# A helical minibinder against a DUF7884 domain-containing protein

The target is a DUF7884 domain-containing protein from the bacterial candidate phyla. Its binding site is mostly helical, with aromatic and aliphatic side chains interspersed among glutamates.

Target sequence: MASELSQRAAGVLRQVFANVQADFCFRLWDGTVVAFGTGAPAFTVVIYASATFVRLMRDPSPLVFGEAYVESAIDIEGDLFAAMHVATALESLRLPLAQRLRLLLSICPAALRPPPRQTPA

Starting binder, 68 residues: HMKPWPGESPEELEERRRVILYSLASLSEIMDYYQAKIDAAGGRSDAADRRAYAKAEAAYKKFEAMLQ

Folding the sequences together gives this model.
């Protein structure tokens, strides 16, 4: 159960961060590690629960990331500036709303809530 | 305003500055949120809310120091 959801989460993370050029990794709630880049990771994002992962994927903004951090729902091991740099780079990618919903449906359809409507690109 | 690190290009300095300022703005918004919750509790604030505020403030000071 947990390993299946963590495998789905790993797949989503690889898709979301596919075009981000940085060395970092995630450590999920079951110990699964998802690594990015070819060098030594500058930081590790520790996600303690699948509910926290879903929360971050519903709204992947630096504000929601910061809220999870101060609540200790995630932790950052290593360079906090580098982590924030990656977060701002992700926001700059501007994934279309429909694509974000499609990604969320692939991992946890029950966790979706409708975002404010926007004109499709 | 900010001094470049050795070998840092003007573009790299501007990107570093932008990330720091965005981080400060985000943390300020989080601090405002928790400050309002603490104030509304009228002296009976939740310890978790006070801890969240303190953690946001500590992170804010780290990023603020990077603006030197």
């Amino acid at each position: 159960m947990a390993s299946e959801l963590s495998q789905r989460a790993a797949g989503v993370l690889r898709q979301v961060f596919a075009n981000v050029q940085a060395d970092f990794c995630f450590r999920l709630w079951d110990g699964t590690v998802v690594a990015f880049g070819t060098g030594a990771p500058a930081f590790t994002v520790v996600i303690y629960a699948s509910a926290t992962f879903v929360r971050l994927m519903r709204d992947p903004s630096p504000l929601v990331f910061g809220e999870a951090y101060v609540e200790s729902a995630i932790d950052i091991e290593g360079d906090l500036f580098a982590a924030m740099h990656v977060a701002t780079a992700l926001e700059s990618l501007r994934l279309p709303l429909a694509q974000r919903l499609r990604l969320l449906l692939s991992i946890c359809p029950a966790a979706l809530r409708p975002p404010p409507r926007q004109t499709p690109a | 305003h900010m001094k470049p690190w050795p070998g840092e290009s003007p573009e790299e300095l501007e990107e570093r500055r932008r990330v720091i300022l965005y981080s400060l703005a985000s943390l300020s918004e989080i601090m405002d949120y928790y400050q309002a919750k603490i104030d509304a509790a009228g002296g009976r604030s939740d310890a978790a809310d006070r801890r969240a505020y303190a953690k946001a403030e500590a992170a804010y000071k780290k990023f603020e120091a990077m603006l030197q």

The binder's first helix runs from target Phe81 and Met84, past Pro62 and Leu63, to Val70 and Glu71, and its second helix returns alongside. All structures and effects on binding described here are computed, not measured in a laboratory. Each step makes one or two swaps in the parent, the best binder so far, and only an improvement replaces it.

## Along the first helix

Step 1 is Arg16Lys, and its predicted binding is weaker than the parent's. Both side chains lie against target Phe81, and both are positive. Arginine's flat guanidinium group may suit the aromatic ring better than lysine's amine does.

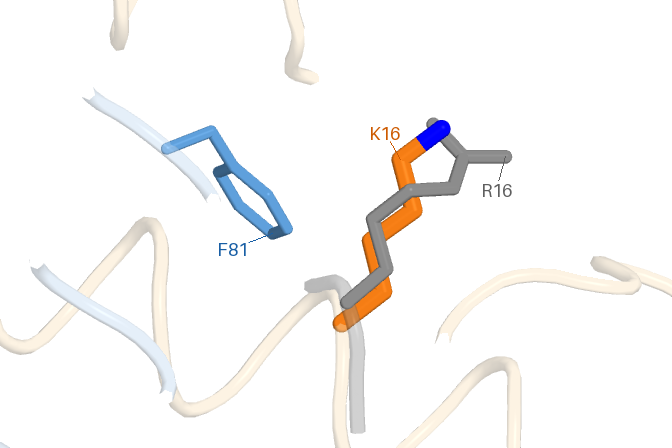
Arg16Lys beside target Phe81, with the old side chain in gray, the new one in orange and target residues in blue. Throughout, dashed lines are the polar contacts of just the one model drawn; the text counts only contacts that most of the models share.

Step 2, Ser23Ala + Lys37Arg, leaves modelled engagement comparable to the parent's, so neither swap is kept. Alanine meets target Met84 as serine does, while binder position 37 makes no lasting contact either way. The serine hydroxyl seems dispensable, at least in this pairing.

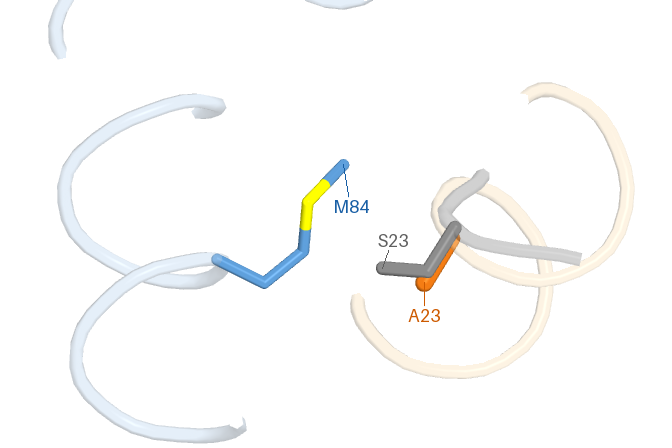
Ser23Ala beside target Met84.

In step 3, Ser26Arg beats the parent on predicted affinity and is carried forward. Serine only grazes target Pro62 and Leu63, whereas arginine rests on Pro62, and binder Tyr22 trades that proline for target Met84. The gain plausibly comes from arginine's methylenes covering a nonpolar surface that serine hardly reaches.

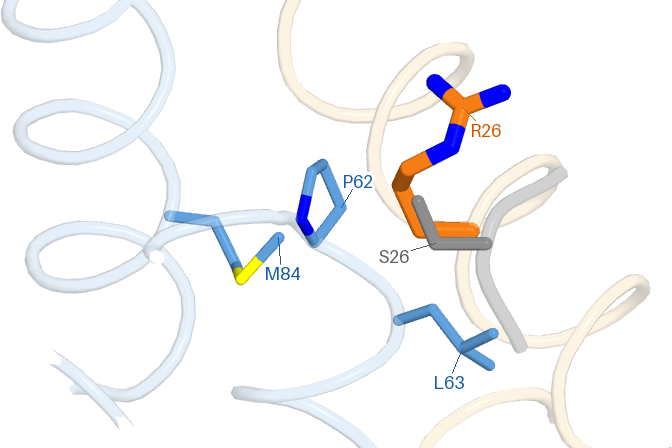
Ser26Arg with target Pro62, Leu63 and Met84.

## Around target Val70, Met84 and Glu91

Step 4, Ser23Ala + Ala52Leu, brings a steep decline from the parent in predicted affinity. In the parent, Ser23 touches target Met84, and Ala52 on the second helix touches target Val70. The variant cannot be placed reliably, so its contacts are unknown. Since Ser23Ala is tolerated in step 2, I suspect that leucine is too bulky, though it is not tested alone.

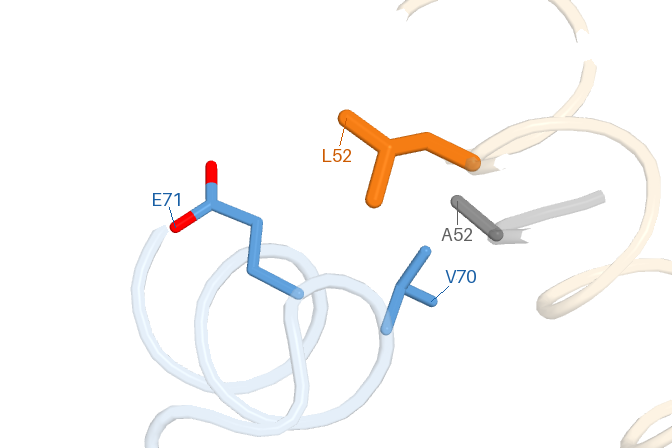
Ala52Leu with target Val70 and Glu71.

With Ile20Leu + Tyr22Ala in step 5, computed affinity is sharply down. The parent's Ile20 sits against target Phe81, while its Tyr22 lies across target Met84, Thr88 and Glu91 and hydrogen-bonds to that glutamate. No dependable binding geometry emerges for the variant, and this pair alone cannot apportion the damage.

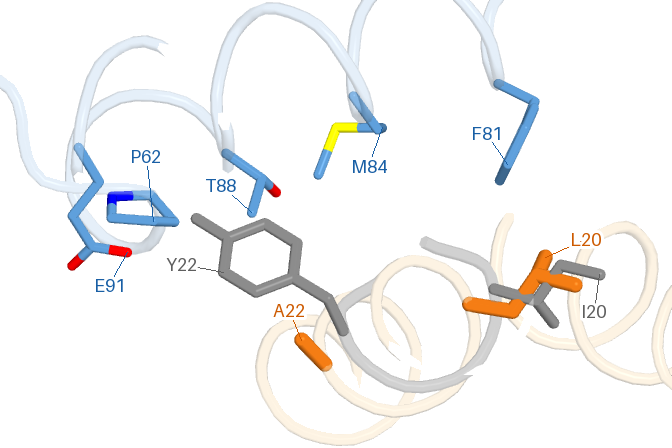
Ile20Leu + Tyr22Ala with target Pro62, Phe81, Met84, Thr88 and Glu91.

Step 6 takes Tyr22Ala by itself, and predicted binding is far weaker than the parent's. Again the binder's placement is uncertain. Removing the ring and its hydroxyl is enough for a loss like that in step 5, probably because packing and the bond to target Glu91 go together. The effect of Ile20Leu remains open.

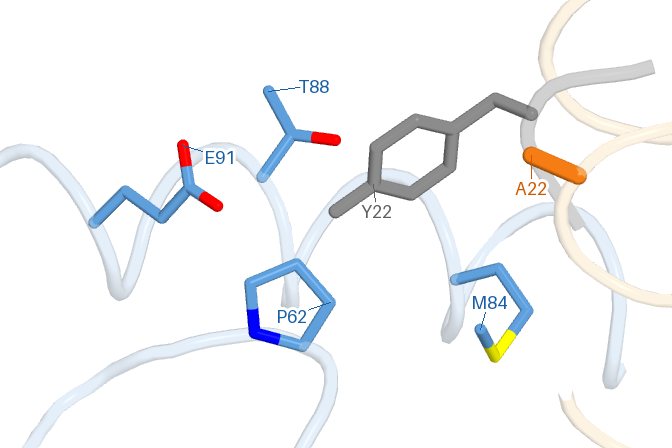
Tyr22Ala with target Pro62, Met84, Thr88 and Glu91.

## The target's Phe81 and Pro62 surfaces

In step 7, Arg16Phe reduces modelled engagement relative to the parent. Phenylalanine still contacts target Phe81, but pairing two aromatic rings does not replace what arginine supplies. A flat side chain is apparently not sufficient.

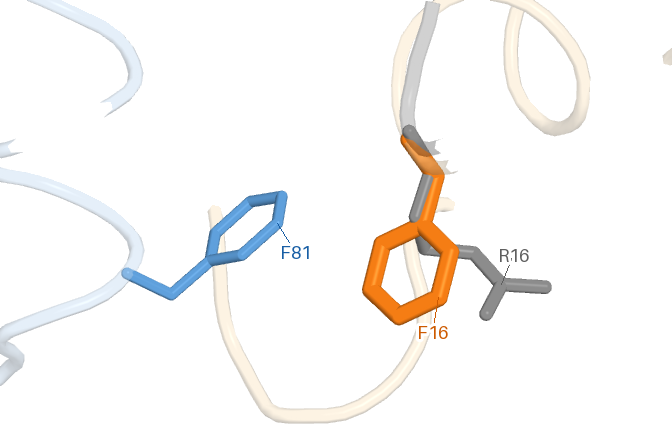
Arg16Phe beside target Phe81.

Step 8, Arg26Val + Lys62Gln, wins on predicted affinity, and both swaps enter the parent. Val26 reaches target Leu63 as well as Pro62, and Gln62 on the second helix brushes target Leu80, where lysine has no steady partner. Binder Tyr22 returns from target Met84 to Pro62, and binder Ile30 picks up target Leu63 and Glu67. Meanwhile, binder Tyr34 gives up its packing against target Val70 and its bond to Glu71. Valine's fit to a nonpolar patch is an attractive explanation, but the swaps are not separated.

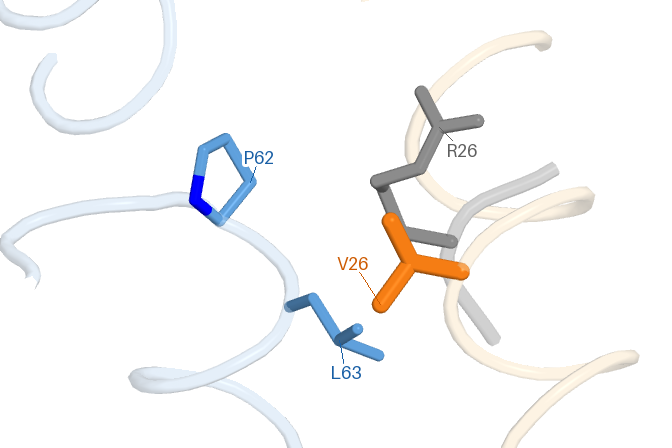
Arg26Val with target Pro62 and Leu63.

Step 9, Arg16Glu, marks a decline from this new parent in expected affinity. The contact with target Phe81 survives the charge reversal, so contacts alone do not explain the loss. With lysine, phenylalanine and glutamate all falling short, I infer that the position favors arginine's combination of reach, flatness and positive charge.

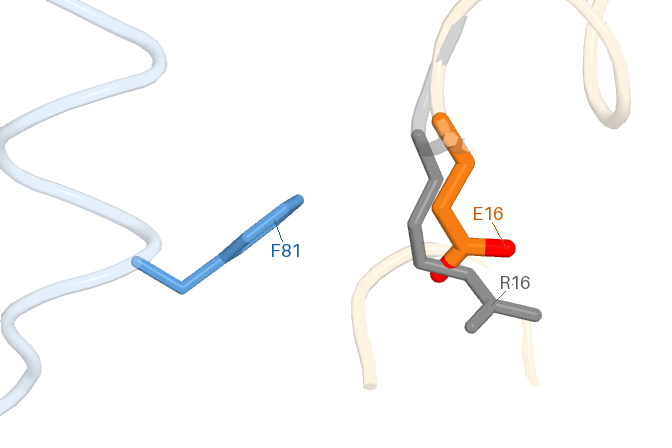
Arg16Glu beside target Phe81.

## The edges and center of the first helix's binding face

For Glu15Leu, in step 10, computed affinity is down. Either residue only skims target His85, so the contacts reveal little. Glutamate could offer the histidine a polar interaction that leucine cannot.

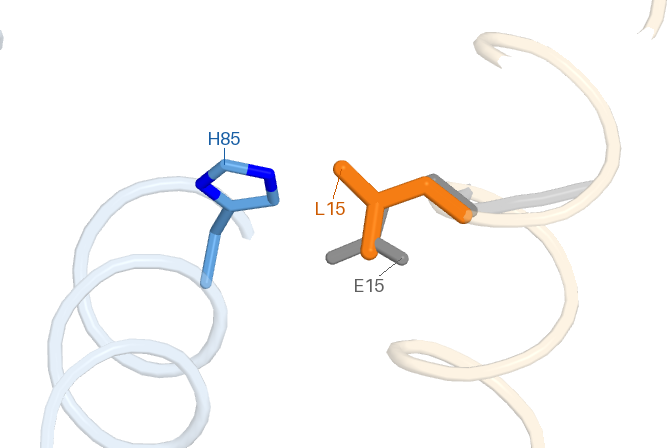
Glu15Leu beside target His85.

Step 11 is Tyr34Ser, whose predicted binding is much weaker than the parent's. Tyrosine makes only glancing contact with target Val70 and Glu71 in this parent, and serine makes none that lasts. The penalty is larger than those contacts suggest. Tyrosine does hydrogen-bond to Glu71 in the starting design, so its reach may matter, or the ring may support the binder's own fold.

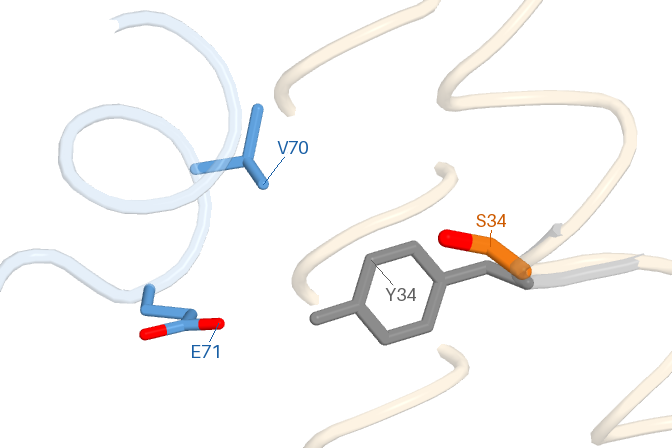
Tyr34Ser with target Val70 and Glu71.

In step 12, Glu15Ala + Ile20Lys greatly reduces modelled engagement. Ala15 still grazes target His85, but Lys20 loses isoleucine's hold on target Phe81, and a new contact between binder Val19 and target Thr88 does not compensate. Putting a charge in place of hydrophobic packing is the likely cost, although Glu15Ala may contribute.

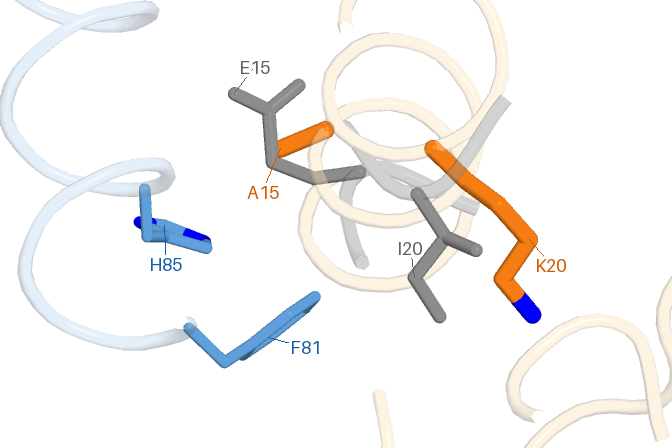
Glu15Ala + Ile20Lys with target Phe81 and His85.

Ser23Glu, step 13, loses heavily to the parent on predicted affinity. Glutamate keeps target Met84, adds Phe81 and hydrogen-bonds to Thr88, while binder Tyr34 gains target Val70. However, binder Arg16 comes off target Phe81, and binder Val19 comes off target Met84. A long, charged side chain probably crowds its neighbors here and is costly to strip of water, whatever new contacts it makes.

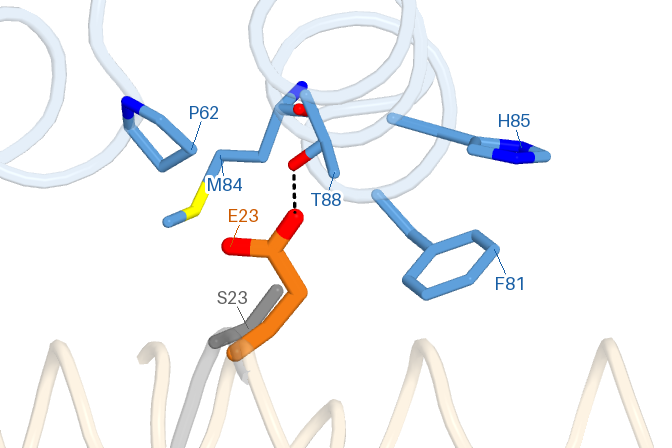
Ser23Glu with target Pro62, Phe81, Met84, His85 and Thr88.

Step 14, Glu15Gly, gives a decline in expected affinity. The light touch on target His85 disappears, although binder Tyr34 regains its bond to target Glu71. Glycine may loosen the helix, but helix-friendly leucine also loses here, which points to the missing carboxylate as a shared cause.

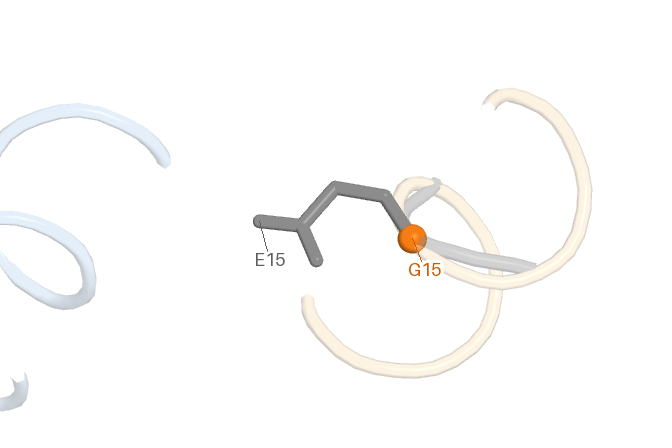
Glu15Gly, with the old binder laid onto the new pose and no target residue near enough to draw.

## The target helix from Leu63 to Val70

With Glu29Phe + Ile30Phe in step 15, computed affinity goes down. Glu29 rests on target Leu63, whereas Phe29 merely brushes it and target Ile107. Phe30 keeps isoleucine's target partners, Leu63, Gly66, Glu67 and Val70, but the binder shifts. Its Tyr34 bonds to target Glu71, while its Val26 and Ala52 lose target Pro62 and Val70, respectively. Added bulk seems to disturb the seating, and either ring could be responsible.

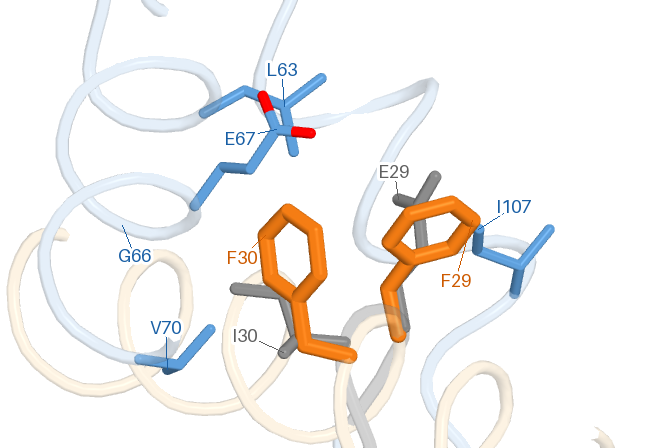
Glu29Phe + Ile30Phe with target Leu63, Gly66, Glu67, Val70 and Ile107, the old binder laid onto the new pose.

Step 16 is Ile30Leu, and its predicted binding is stronger, making it the new parent. Leucine covers the same stretch of target, Leu63, Gly66, Glu67 and Val70, and binder Tyr34 recovers its bond to target Glu71. That bond also returns in steps 14 and 15, so it does not guarantee a gain. Leucine branches farther from the backbone, which may fit better over the target's glycine and generally suits a helix.

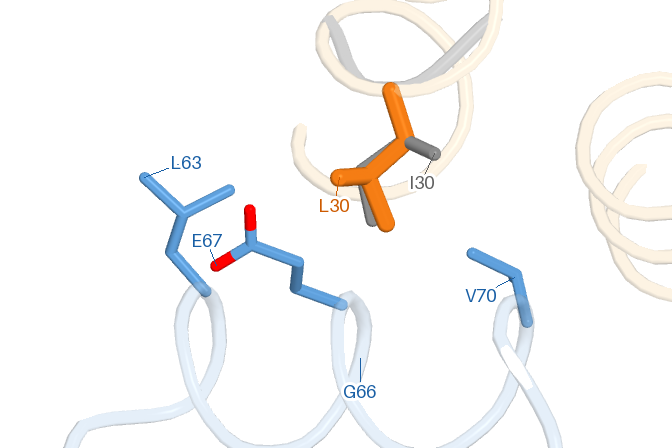
Ile30Leu with target Leu63, Gly66, Glu67 and Val70.

## Across both binder helices

In step 17, Met66Trp lowers modelled engagement relative to the parent. Both residues lean on target Phe81 from the second helix, so the contacts give no clear reason. Flexible methionine may adapt to the ring more easily than a large, rigid indole can.

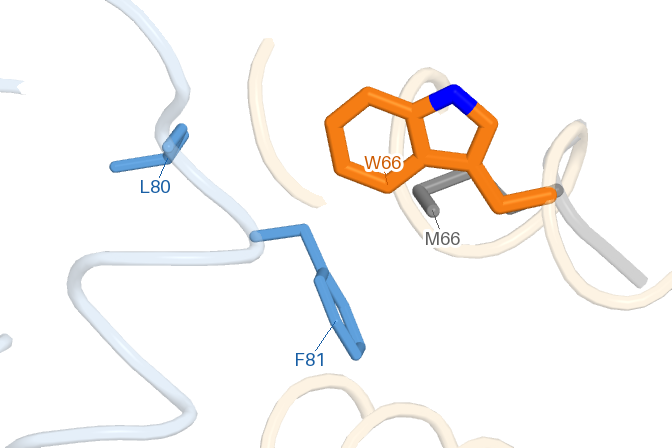
Met66Trp with target Leu80 and Phe81.

Step 18, Tyr22Ala + Glu29Asp, loses to the parent on predicted affinity. Alanine gives up tyrosine's packing against target Pro62, Thr88 and Glu91, along with the hydrogen bond, and the shorter Asp29 loses a faint contact with target Leu63. Step 6 makes Tyr22Ala the likely cause, though the loss is less severe with this parent and pairing.

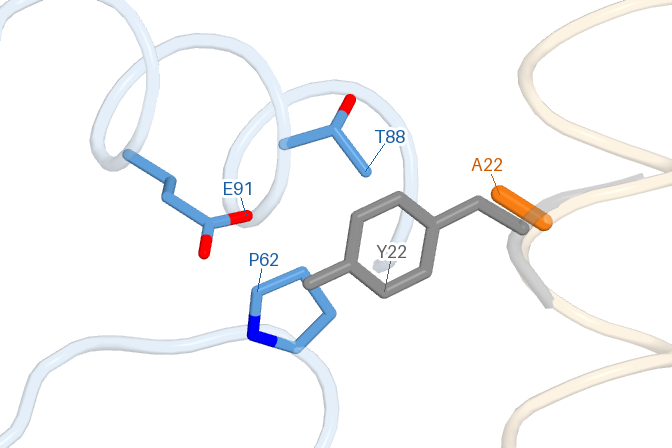
Tyr22Ala with target Pro62, Thr88 and Glu91.

For Lys55Ile, in step 19, computed affinity is essentially flat, and the parent keeps its lysine. Isoleucine preserves the second helix's packing against target Tyr69 and Val70 but drops the hydrogen bonds to target Ser72 and the Tyr69 backbone. Those bonds may be worth little in competition with water, or hydrophobic contact may make up for them.

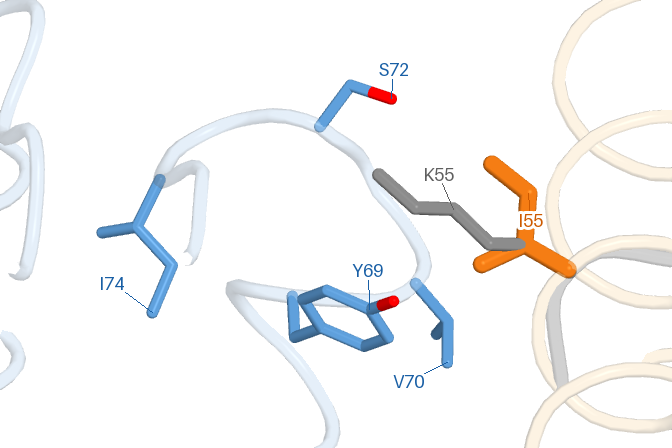
Lys55Ile with target Tyr69, Val70, Ser72 and Ile74.

## The interface as a whole

The best design is the one from step 16, which differs from the start by Ser26Val + Ile30Leu + Lys62Gln. It is predicted to bind far better than the starting design, and its interface is modelled with confidence.

Final binder: HMKPWPGESPEELEERRRVILYSLAVLSELMDYYQAKIDAAGGRSDAADRRAYAKAEAAYKQFEAMLQ

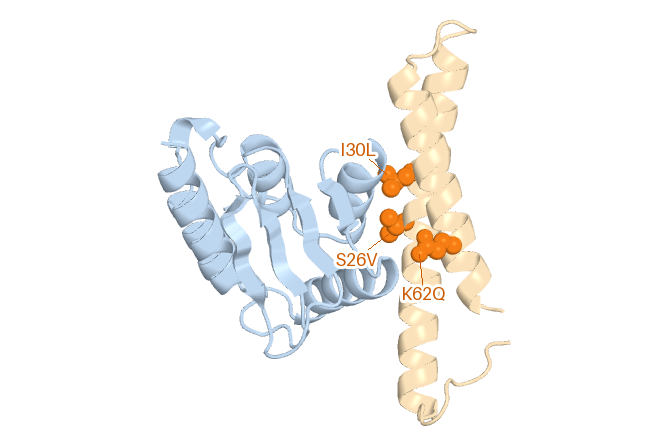
The final complex, with the target in pale blue, the binder in pale orange and side chains that differ from the start as orange spheres.

The predictions favor a binder that covers two largely nonpolar patches. Around target Phe81 and Met84, that means hydrophobic residues such as the binder's Val19, Ile20, Phe63 and Met66, though Val19 and Phe63 are never varied. Arginine is preferred at binder position 16, a small side chain at 23, and glutamate at 15, which hydrogen-bonds to target His85 in the final model.

From target Pro62 to Val70, the predictions favor moderate aliphatic side chains: leucine at binder position 30 and, on evidence from paired swaps, valine at 26 and alanine at 52. Binder Tyr22 and Tyr34 reach target Glu91 and Glu71, respectively, and shortening either can be very costly. Binder position 55 accepts lysine or isoleucine, both of which preserve its packing.

Besides trimming those tyrosines, the clearest thing to avoid is glutamate at binder position 23. Tryptophan at 66 is also disfavored, as probably are a charge at 20, extra bulk at 52 and aromatic rings at 29 and 30 together. In these models, a side chain that fits without displacing its neighbors tends to fare better than one that simply touches more of the target.